The target is an XRE family transcriptional regulator from Bacteroidota, possibly a single domain of it.

Target sequence (residues cited without a prefix): MLMLNKMDFAERLKELRKRKGISQSELAELIEVHFTQVSRYERGETKPNAEAMTKLAKALDTTVDYLMNGTADDVVQDAGLEKELISRFKEVQSLDTEDKKTVLSLMDAYIAKTKIQTLLHAK

Starting antibody Fv (H: for heavy and L: for light, each numbered sequentially): VH: QVQLVQSGSEVKKPGASVKVSCKASGYSFIDSRISWVRQAPGQGLEWMGWIYVKFGFTKYGNNLQGRVTVTTDTSTATAYMEVRSLTSDDTAVYYCARGQLGVPGSVMAVWGQGTLVTVSS VL: DVVMTQSPLSLPVTLGQPASISCRSSQSLVDDDGDTGLNWFQQRPGQSPRRLIYKASNRDSGVPDRFSGSGSGTTFTLKISRVEAEDVGIYYCMQNIQLPYTFGQGTKVEIK

Computed backbone of the complex, before any changes:
């Protein structure tokens, strides 16, 4: 699912740094660069190499994968999915196997009904 | 109460080394950035370097990088600073100072009492 | 290296009167977020330095409200609204925007 366009690497870096309460200067010290290099990363002018990315992840208590790609929630949010639907799916996952199948069957039936109705009105 | 207690004064001959300790109490040592600052008699303050305890990252002042080593022992909550190849120009009071990782503006918020190191022939 | 320049270097004051210490940096101390890496320290005779102000204007806990910091960019001021006898000592500004951290020369405050 590659419809991501709300928060890129530069924005995730800046947001995570701010959440940790670390200044650009402090982060630069932790990854052994001049603070202007952190500024360039956060403006999207330069991407860190593998070594710098590893240091960033360690300094911010996160993973290289998160910095580069975000979480599954970020991916779903960037694809335009409603938070309420995501929340409901998480609740469905906690149901026992029989109840889970029932909910999925109901969803399938309603979606199929809607598709049939759309085809009939198009004609 | 947050405290930094340093080791006692020392007298050294030129060419020797000195190792100053800085024991922390009253806070999480692992989350500390420990800076070292020295003050020659009648002079101002000079930043010597720091260590981020959690990560083990160190940085040193430009004039001192080759002679100064900063280390920590987390089991005793103690930071150490060693200056090698001492000269009379290294006679000073040496301070440790603490900031907290993840707390903005915490740099050198808490200071030790200072350790006088005298280098004389 | 960032050069920090204090003035005056010696400041005789009268008890109960205001005092002002200036600090100028050779380059801007402000980052992209508007945070300022400028700190003020007090060193009383025979004592360790004590931090008074961080980020140019924020007082540390336990610092009397007669102390205030101001300024931006490259020019900064520490003010004591009403000098008390315990305020005697040397005051230093320090920048922590980039390594190496550097201090001003110090301003010695004495009672006339």
């Amino acid at each position: 699912m590659l419809m991501l366009n709300k928060m890129d690497f530069a924005e995730r870096l800046k947001e995570l740094r701010k959440r940790k309460g670390i200044s650009q200067s402090e982060l630069a010290e932790l990854i052994e660069v001049h603070f202007t290099q952190v500024s360039r990363y956060e403006r999207g002018e330069t991407k860190p190499n593998a070594e710098a990315m590893t240091k960033l992840a360690k300094a911010l208590d996160t993973t290289v994968d998160y910095l580069m790609n975000g979480t599954a929630d970020d991916v779903v949010q960037d694809a335009g999915l409603e938070k309420e639907l995501i929340s409901r799916f998480k609740e469905v996952q906690s149901l026992d196997t029989e109840d889970k199948k029932t909910v999925l069957s109901l969803m399938d039936a309603y979606i199929a009904k809607t598709k049939i109705q759309t085809l009939l009105h198009a004609k | 109460q947050v405290q930094l207690v340093q080791s006692g004064s020392e007298v050294k001959k030129p060419g020797a080394s000195v190792k100053v300790s800085c024991k922390a109490s009253g806070y999480s040592f692992i989350d500390s950035r420990i800076s070292w600052v020295r003050q020659a008699p009648g002079q101002g303050l000079e930043w010597m370097g720091w260590i981020y305890v959690k990560f083990g990252f160190t940085k040193y002042g430009n004039n001192l990088q080759g002679r100064v080593t900063v280390t920590t022992d987390t089991s005793t909550a103690t930071a150490y600073m060693e200056v090698r190849s001492l000269t009379s120009d290294d006679t000073a009071v040496y301070y440790c100072a603490r900031g907290q990782l993840g707390v903005p503006g915490s740099v050198m918020a808490v200071w030790g009492q200072g350790t006088l190191v005298t280098v004389s022939s | 290296d960032v050069v920090m320049t204090q003035s005056p270097l010696s400041l005789p004051v009268t008890l109960g009167q205001p005092a002002s210490i200036s600090c100028r940096s050779s380059q801007s101390l402000v980052d992209d977020d508007g945070d300022t890496g400028l700190n003020w320290f007090q060193q009383r005779p025979g004592q360790s330095p004590r931090r008074l102000i961080y980020k140019a204007s924020n007082r540390d806990s336990g610092v009397p409200d007669r102390f205030s910091g101001s300024g931006s960019g490259t020019t900064f001021t520490l003010k004591i609204s009403r000098v008390e006898a315990e305020d005697v000592g040397i005051y230093y500004c320090m920048q922590n925007i980039q390594l190496p951290y550097t201090f001003g020369q110090g301003t010695k405050v004495e009672i006339k």

All structures and outcomes here are model predictions, and none comes from an experiment.

## Step 1: H:G102D and L:D31Q

H:G102 in CDR-H3 grazed K20, G21 and I22, while L:D31 in CDR-L1 brushed S23 and Q24. Together, H:G102D and L:D31Q lowered predicted affinity, so the starting design remained the current lead. The variant could not be placed reliably on the target, and either substitution could have been responsible.

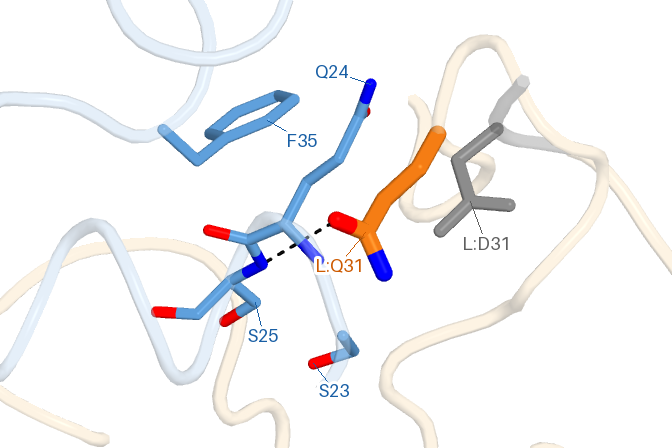
L:D31Q near S23, Q24, S25 and F35, with the old side chain gray, the new one orange and target residues blue. These views use one predicted model apiece and draw its polar contacts as dashes; the text follows the consensus of the predictions, so the two can differ.

## Step 2: H:V103I and L:I97L

H:V103 in CDR-H3 lightly touched G21 and E26. L:I97 in CDR-L3 rested against F35 and hydrogen-bonded to S25 through its backbone. The pair strengthened predicted binding and became the current lead.

L:L97 kept both contacts, and H:I103 only skimmed G21. L:Q98 gained contact with F35, while H:K59 lost its packing against E32. A better fit around F35 was plausible, but this step could not separate the two substitutions.

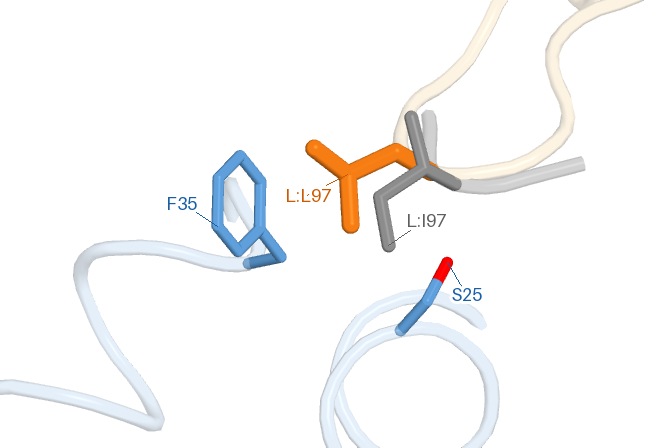
L:I97L beside S25 and F35.

## Step 3: H:Y52K

H:Y52 in CDR-H2 lay against E29 and L30 and hydrogen-bonded to E29. The predicted verdict on H:Y52K was a roughly equivalent binder, and the current lead stayed.

The pose changed, with lysine forming a salt bridge to E26 and a hydrogen bond to the G21 backbone. These contacts may have offset the loss of the ring, though in a different binding arrangement.

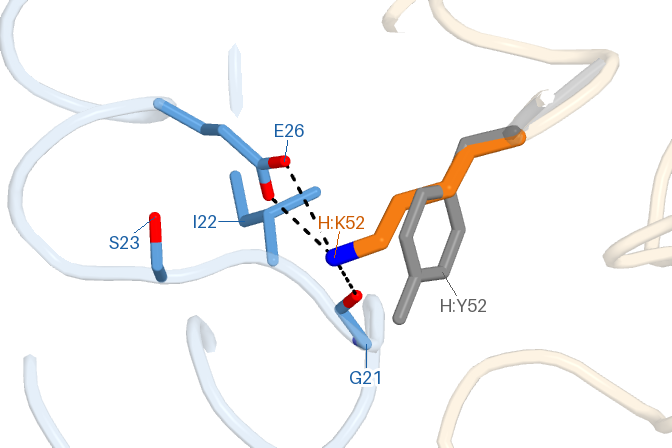
H:Y52K with G21, I22, S23 and E26, the old binder overlaid on the new pose.

## Step 4: H:Y52N

The same tyrosine, with its contacts to E29 and L30, was next replaced by asparagine. H:Y52N hurt predicted binding badly and was dropped. No dependable pose emerged. Asparagine probably offered neither tyrosine's broad packing surface nor lysine's reach and charge.

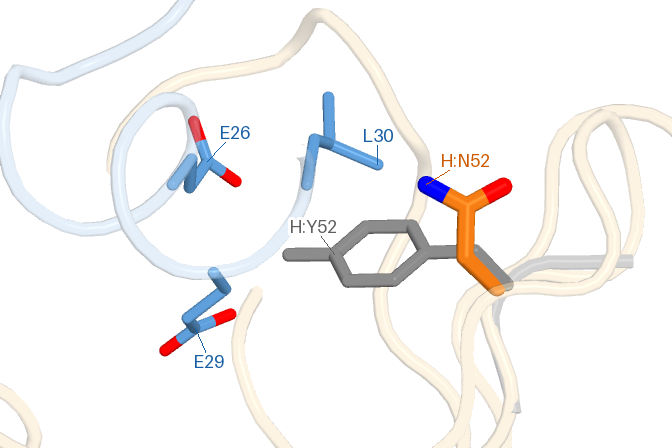
H:Y52N overlaid on the earlier design's pose, near E26, E29 and L30.

## Step 5: H:R33Q and H:K54R

H:R33 in CDR-H1 formed salt bridges with E26 and E29, and H:K54 in CDR-H2 formed one with D61. Making both substitutions raised predicted affinity greatly, giving a new current lead.

H:Q33 only grazed E29 and H:R54 had no lasting target contact, but H:L101 in CDR-H3 now leaned on E26. Removing the bulky arginine may have let that loop settle closer. Neither substitution was tested alone, but the original salt bridges were evidently dispensable in this combination.

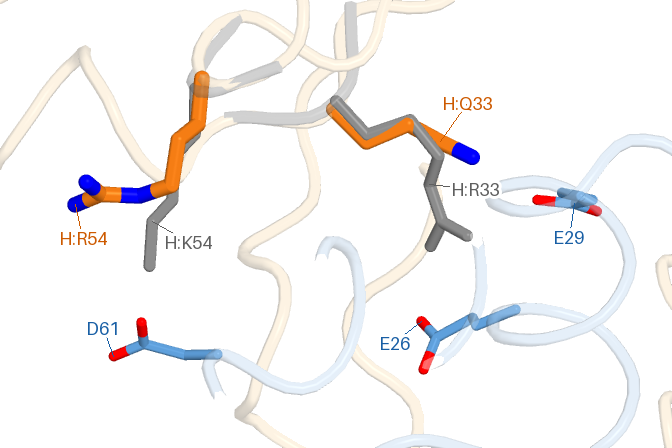
H:R33Q and H:K54R with E26, E29 and D61.

## Step 6: L:L97I

L:L97 sat against F35, with its backbone bonded to S25. Restoring the original isoleucine sharply weakened predicted binding, so leucine stayed.

Isoleucine made the same contacts, so these did not explain the gap. Its branch close to the backbone may have suited the loop less well. This reversion did isolate a preference for leucine, at least in this background.

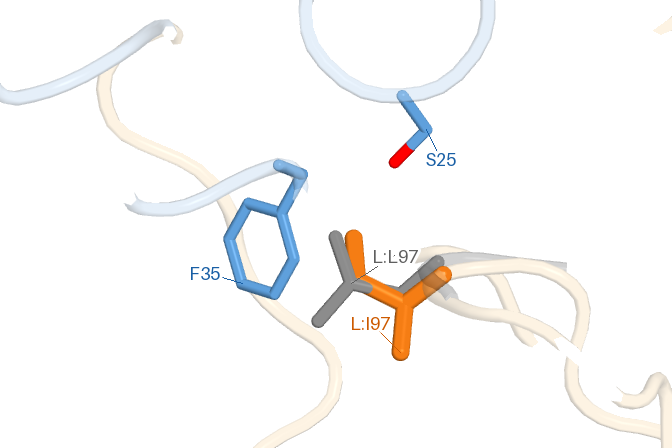
L:L97I next to S25 and F35.

## Step 7: L:D31M

L:D31 had only a glancing contact with Q24. L:D31M was predicted to be a severely impaired binder and was set aside. The variant had no reliable pose. Since the aspartate touched so little, its job may have been to shape CDR-L1, which would also fit step 1.

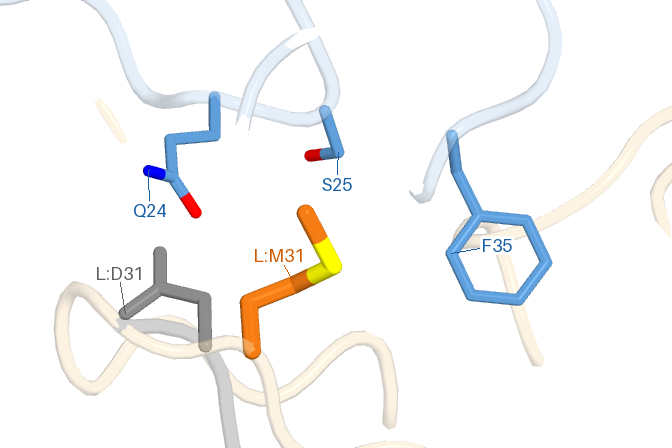
L:D31M near Q24, S25 and F35.

## Step 8: L:Y101W

L:Y101 in CDR-L3 lay against E29 and hydrogen-bonded to it. The L:Y101W change did heavy damage to predicted binding, and the current lead was kept. The complex could not be modelled with confidence. Tryptophan is larger and lacks the hydroxyl, so it probably could not reproduce tyrosine's fit against the glutamate.

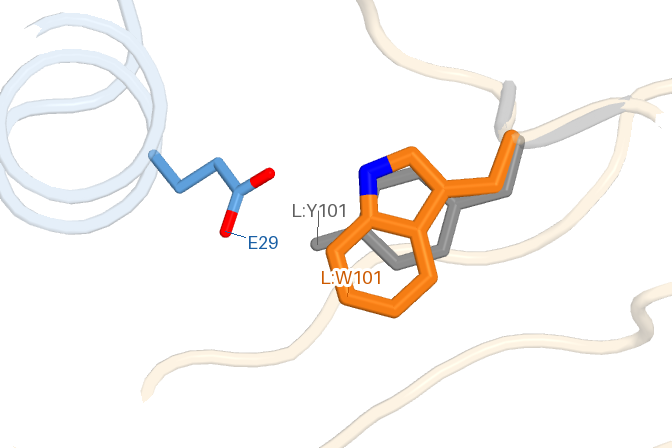
L:Y101W overlaid on the earlier design's pose beside E29.

## Step 9: H:F55V

H:F55 in CDR-H2 bridged two target helices, touching L30 on one and K58 and A59 on the other. H:F55V lowered predicted affinity and was not kept. Valine retained only the K58 contact, and was likely too short to cover the hydrophobic patch formed by L30 and A59.

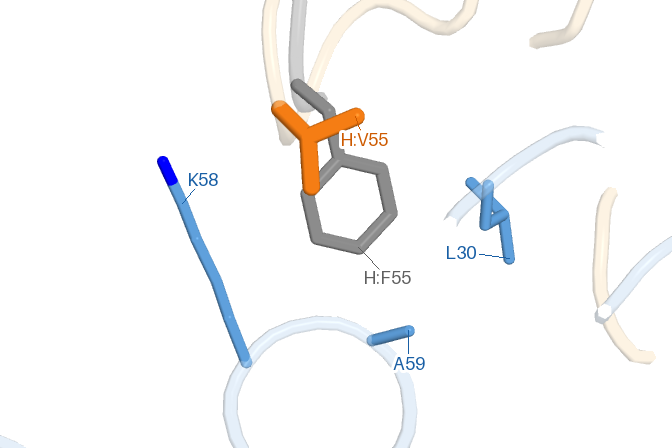
H:F55V with L30, K58 and A59.

## Step 10: L:D32G

L:D32 in CDR-L1 had a salt bridge to R43, hydrogen bonds to Q24 and S39, and both packing and a backbone hydrogen bond with Q24. L:D32G strengthened predicted binding and became the current lead.

Glycine kept only the backbone bond. L:D31 now rested on F35, while L:D33 lay near the like-charged E42. Glycine's small size and flexibility may have let the loop reseat, outweighing both the lost contacts and that possible repulsion.

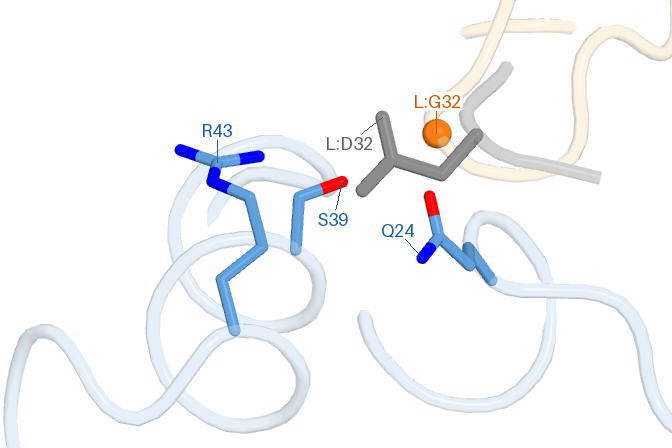
L:D32G with Q24, S39 and R43.

## Step 11: L:D31G

In the current lead, L:D31 was in contact with F35. The prediction for L:D31G was a much poorer binder, and aspartate stayed. Again no trustworthy pose was found. Two consecutive glycines may have left the loop too loose, and the methionine result also suggested a specific structural role for aspartate.

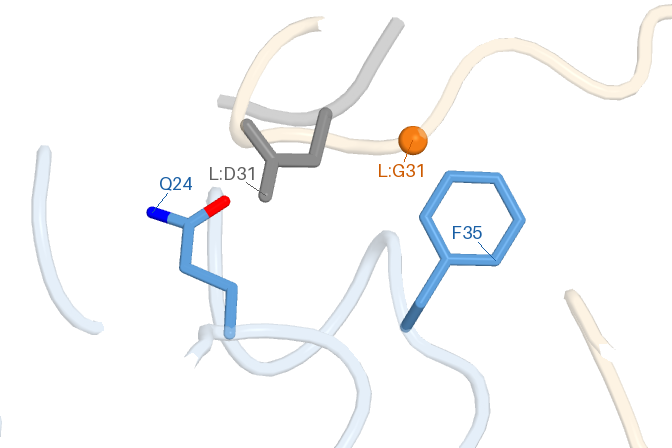
L:D31G near Q24 and F35.

## Step 12: H:L101R and L:L97F

H:L101 nestled against I22, E26 and L30, while L:L97 held its contacts with S25 and F35. The double change hurt predicted binding severely and was discarded.

No convincing pose remained. Arginine would have put a charge against two hydrophobic residues, despite the nearby E26, and phenylalanine may have crowded F35. The blame could not be assigned to either.

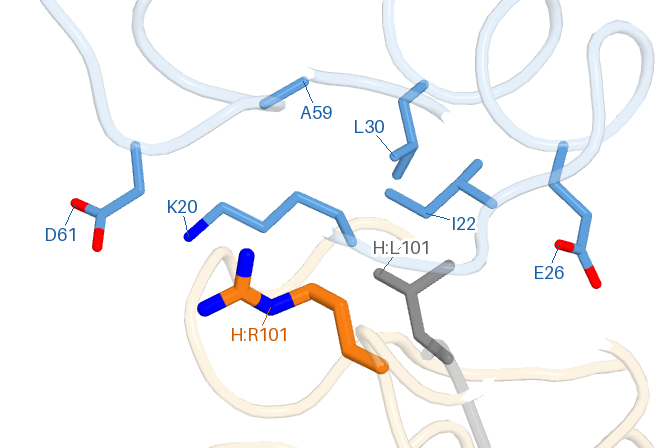
H:L101R among K20, I22, E26, L30, A59 and D61.

## Step 13: L:G32E

L:G32 contributed just its backbone hydrogen bond to Q24. L:G32E cut predicted affinity steeply, so glycine stayed.

Glutamate recovered the interactions with S39 and R43 but lost the Q24 bond. L:Q98 gained contact with F35, whereas L:D31 left F35 and L:L99 left E29. Accommodating the long side chain probably displaced the light-chain loops.

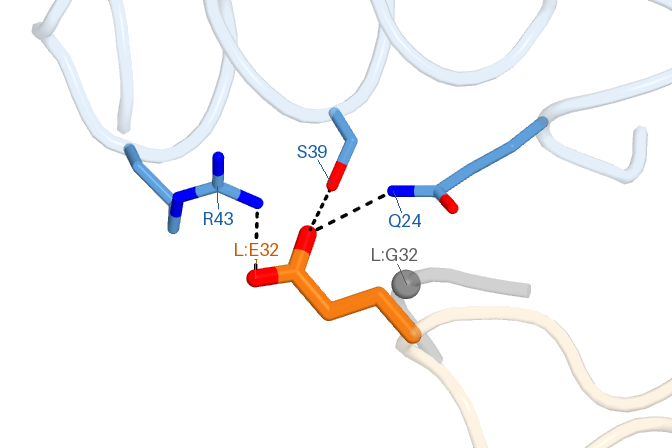
L:G32E with Q24, S39 and R43.

## Step 14: L:G32L

The same glycine, backbone-bonded to Q24, was then changed to leucine. L:G32L greatly weakened predicted binding and was rejected. No reliable placement was obtained. Glycine had outdone aspartate, and both longer residues fared badly, which suggested that space mattered more than charge here.

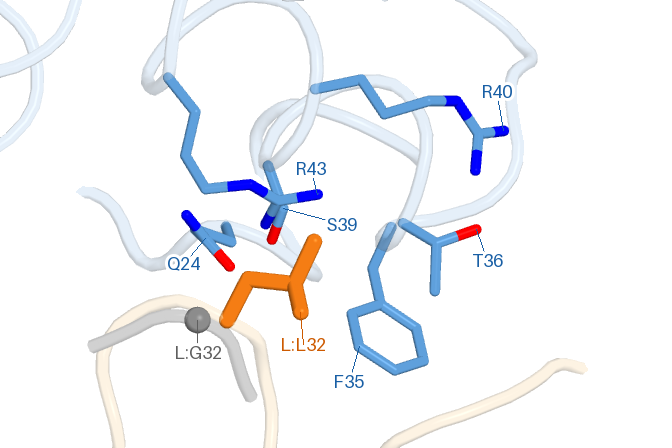
L:G32L overlaid on the earlier design's pose, near Q24, F35, S39 and R43.

## Step 15: H:F57R

H:F57 in CDR-H2 rested on L30. H:F57R was predicted to be an improved binder and became the current lead.

Arginine lay along E32, formed a salt bridge with it and hydrogen-bonded to the E29 backbone. H:K59 lost its own salt bridge to E32, and H:F55 lost contact with K58. Arginine probably suited this acidic spot where the helix gives way to a loop, while other residues still covered L30.

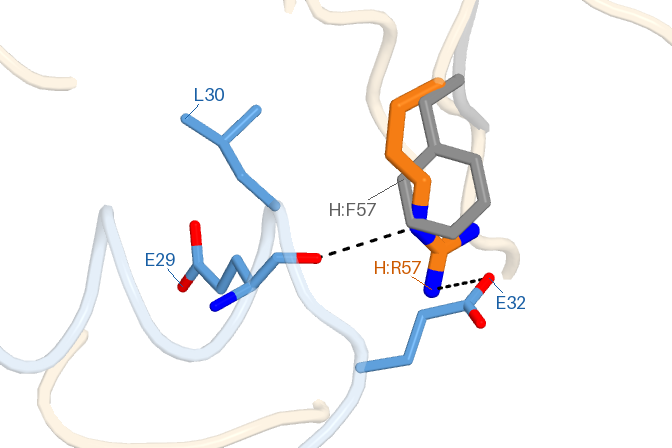
H:F57R with E29, L30 and E32.

## What the predictions favor

The best design came from step 15, with a confidently modelled interface and far better predicted binding than the start. It carried H:R33Q, H:K54R, H:F57R, H:V103I, L:D32G and L:I97L.

Final sequences: VH: QVQLVQSGSEVKKPGASVKVSCKASGYSFIDSQISWVRQAPGQGLEWMGWIYVRFGRTKYGNNLQGRVTVTTDTSTATAYMEVRSLTSDDTAVYYCARGQLGIPGSVMAVWGQGTLVTVSS VL: DVVMTQSPLSLPVTLGQPASISCRSSQSLVDGDGDTGLNWFQQRPGQSPRRLIYKASNRDSGVPDRFSGSGSGTTFTLKISRVEAEDVGIYYCMQNLQLPYTFGQGTKVEIK

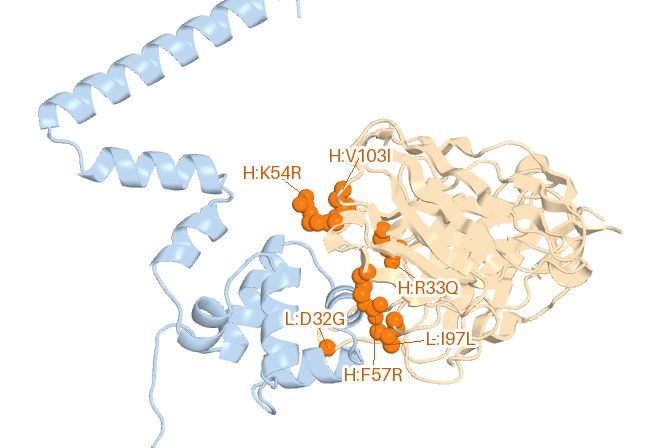
The final complex, with the target pale blue, the binder pale orange and side chains that differ from the start as orange spheres.

The predictions favor an interface centered on E29 and L30. Tyrosines at H:52 and L:101 hydrogen-bond to E29, with H:W50 and L:L99 packed alongside. L30 is best covered by sizeable hydrophobic side chains, here H:Y52, H:F55 and H:L101, and the neighboring E32 suits arginine at H:57.

Around Q24, S25 and F35, they favor aspartate at L:31, glycine at L:32 and leucine at L:97, with backbone hydrogen bonds from the latter two. L:Q98 adds contacts with H34 and F35, and L:D33 pairs with R17.

They argue against small replacements at H:52 or H:55, tryptophan at L:101, isoleucine at L:97, long side chains at L:32 and replacing L:D31. Salt bridges alone were a poor guide: two predicted gains came with their removal, and restoring the one to R43 accompanied a large predicted loss.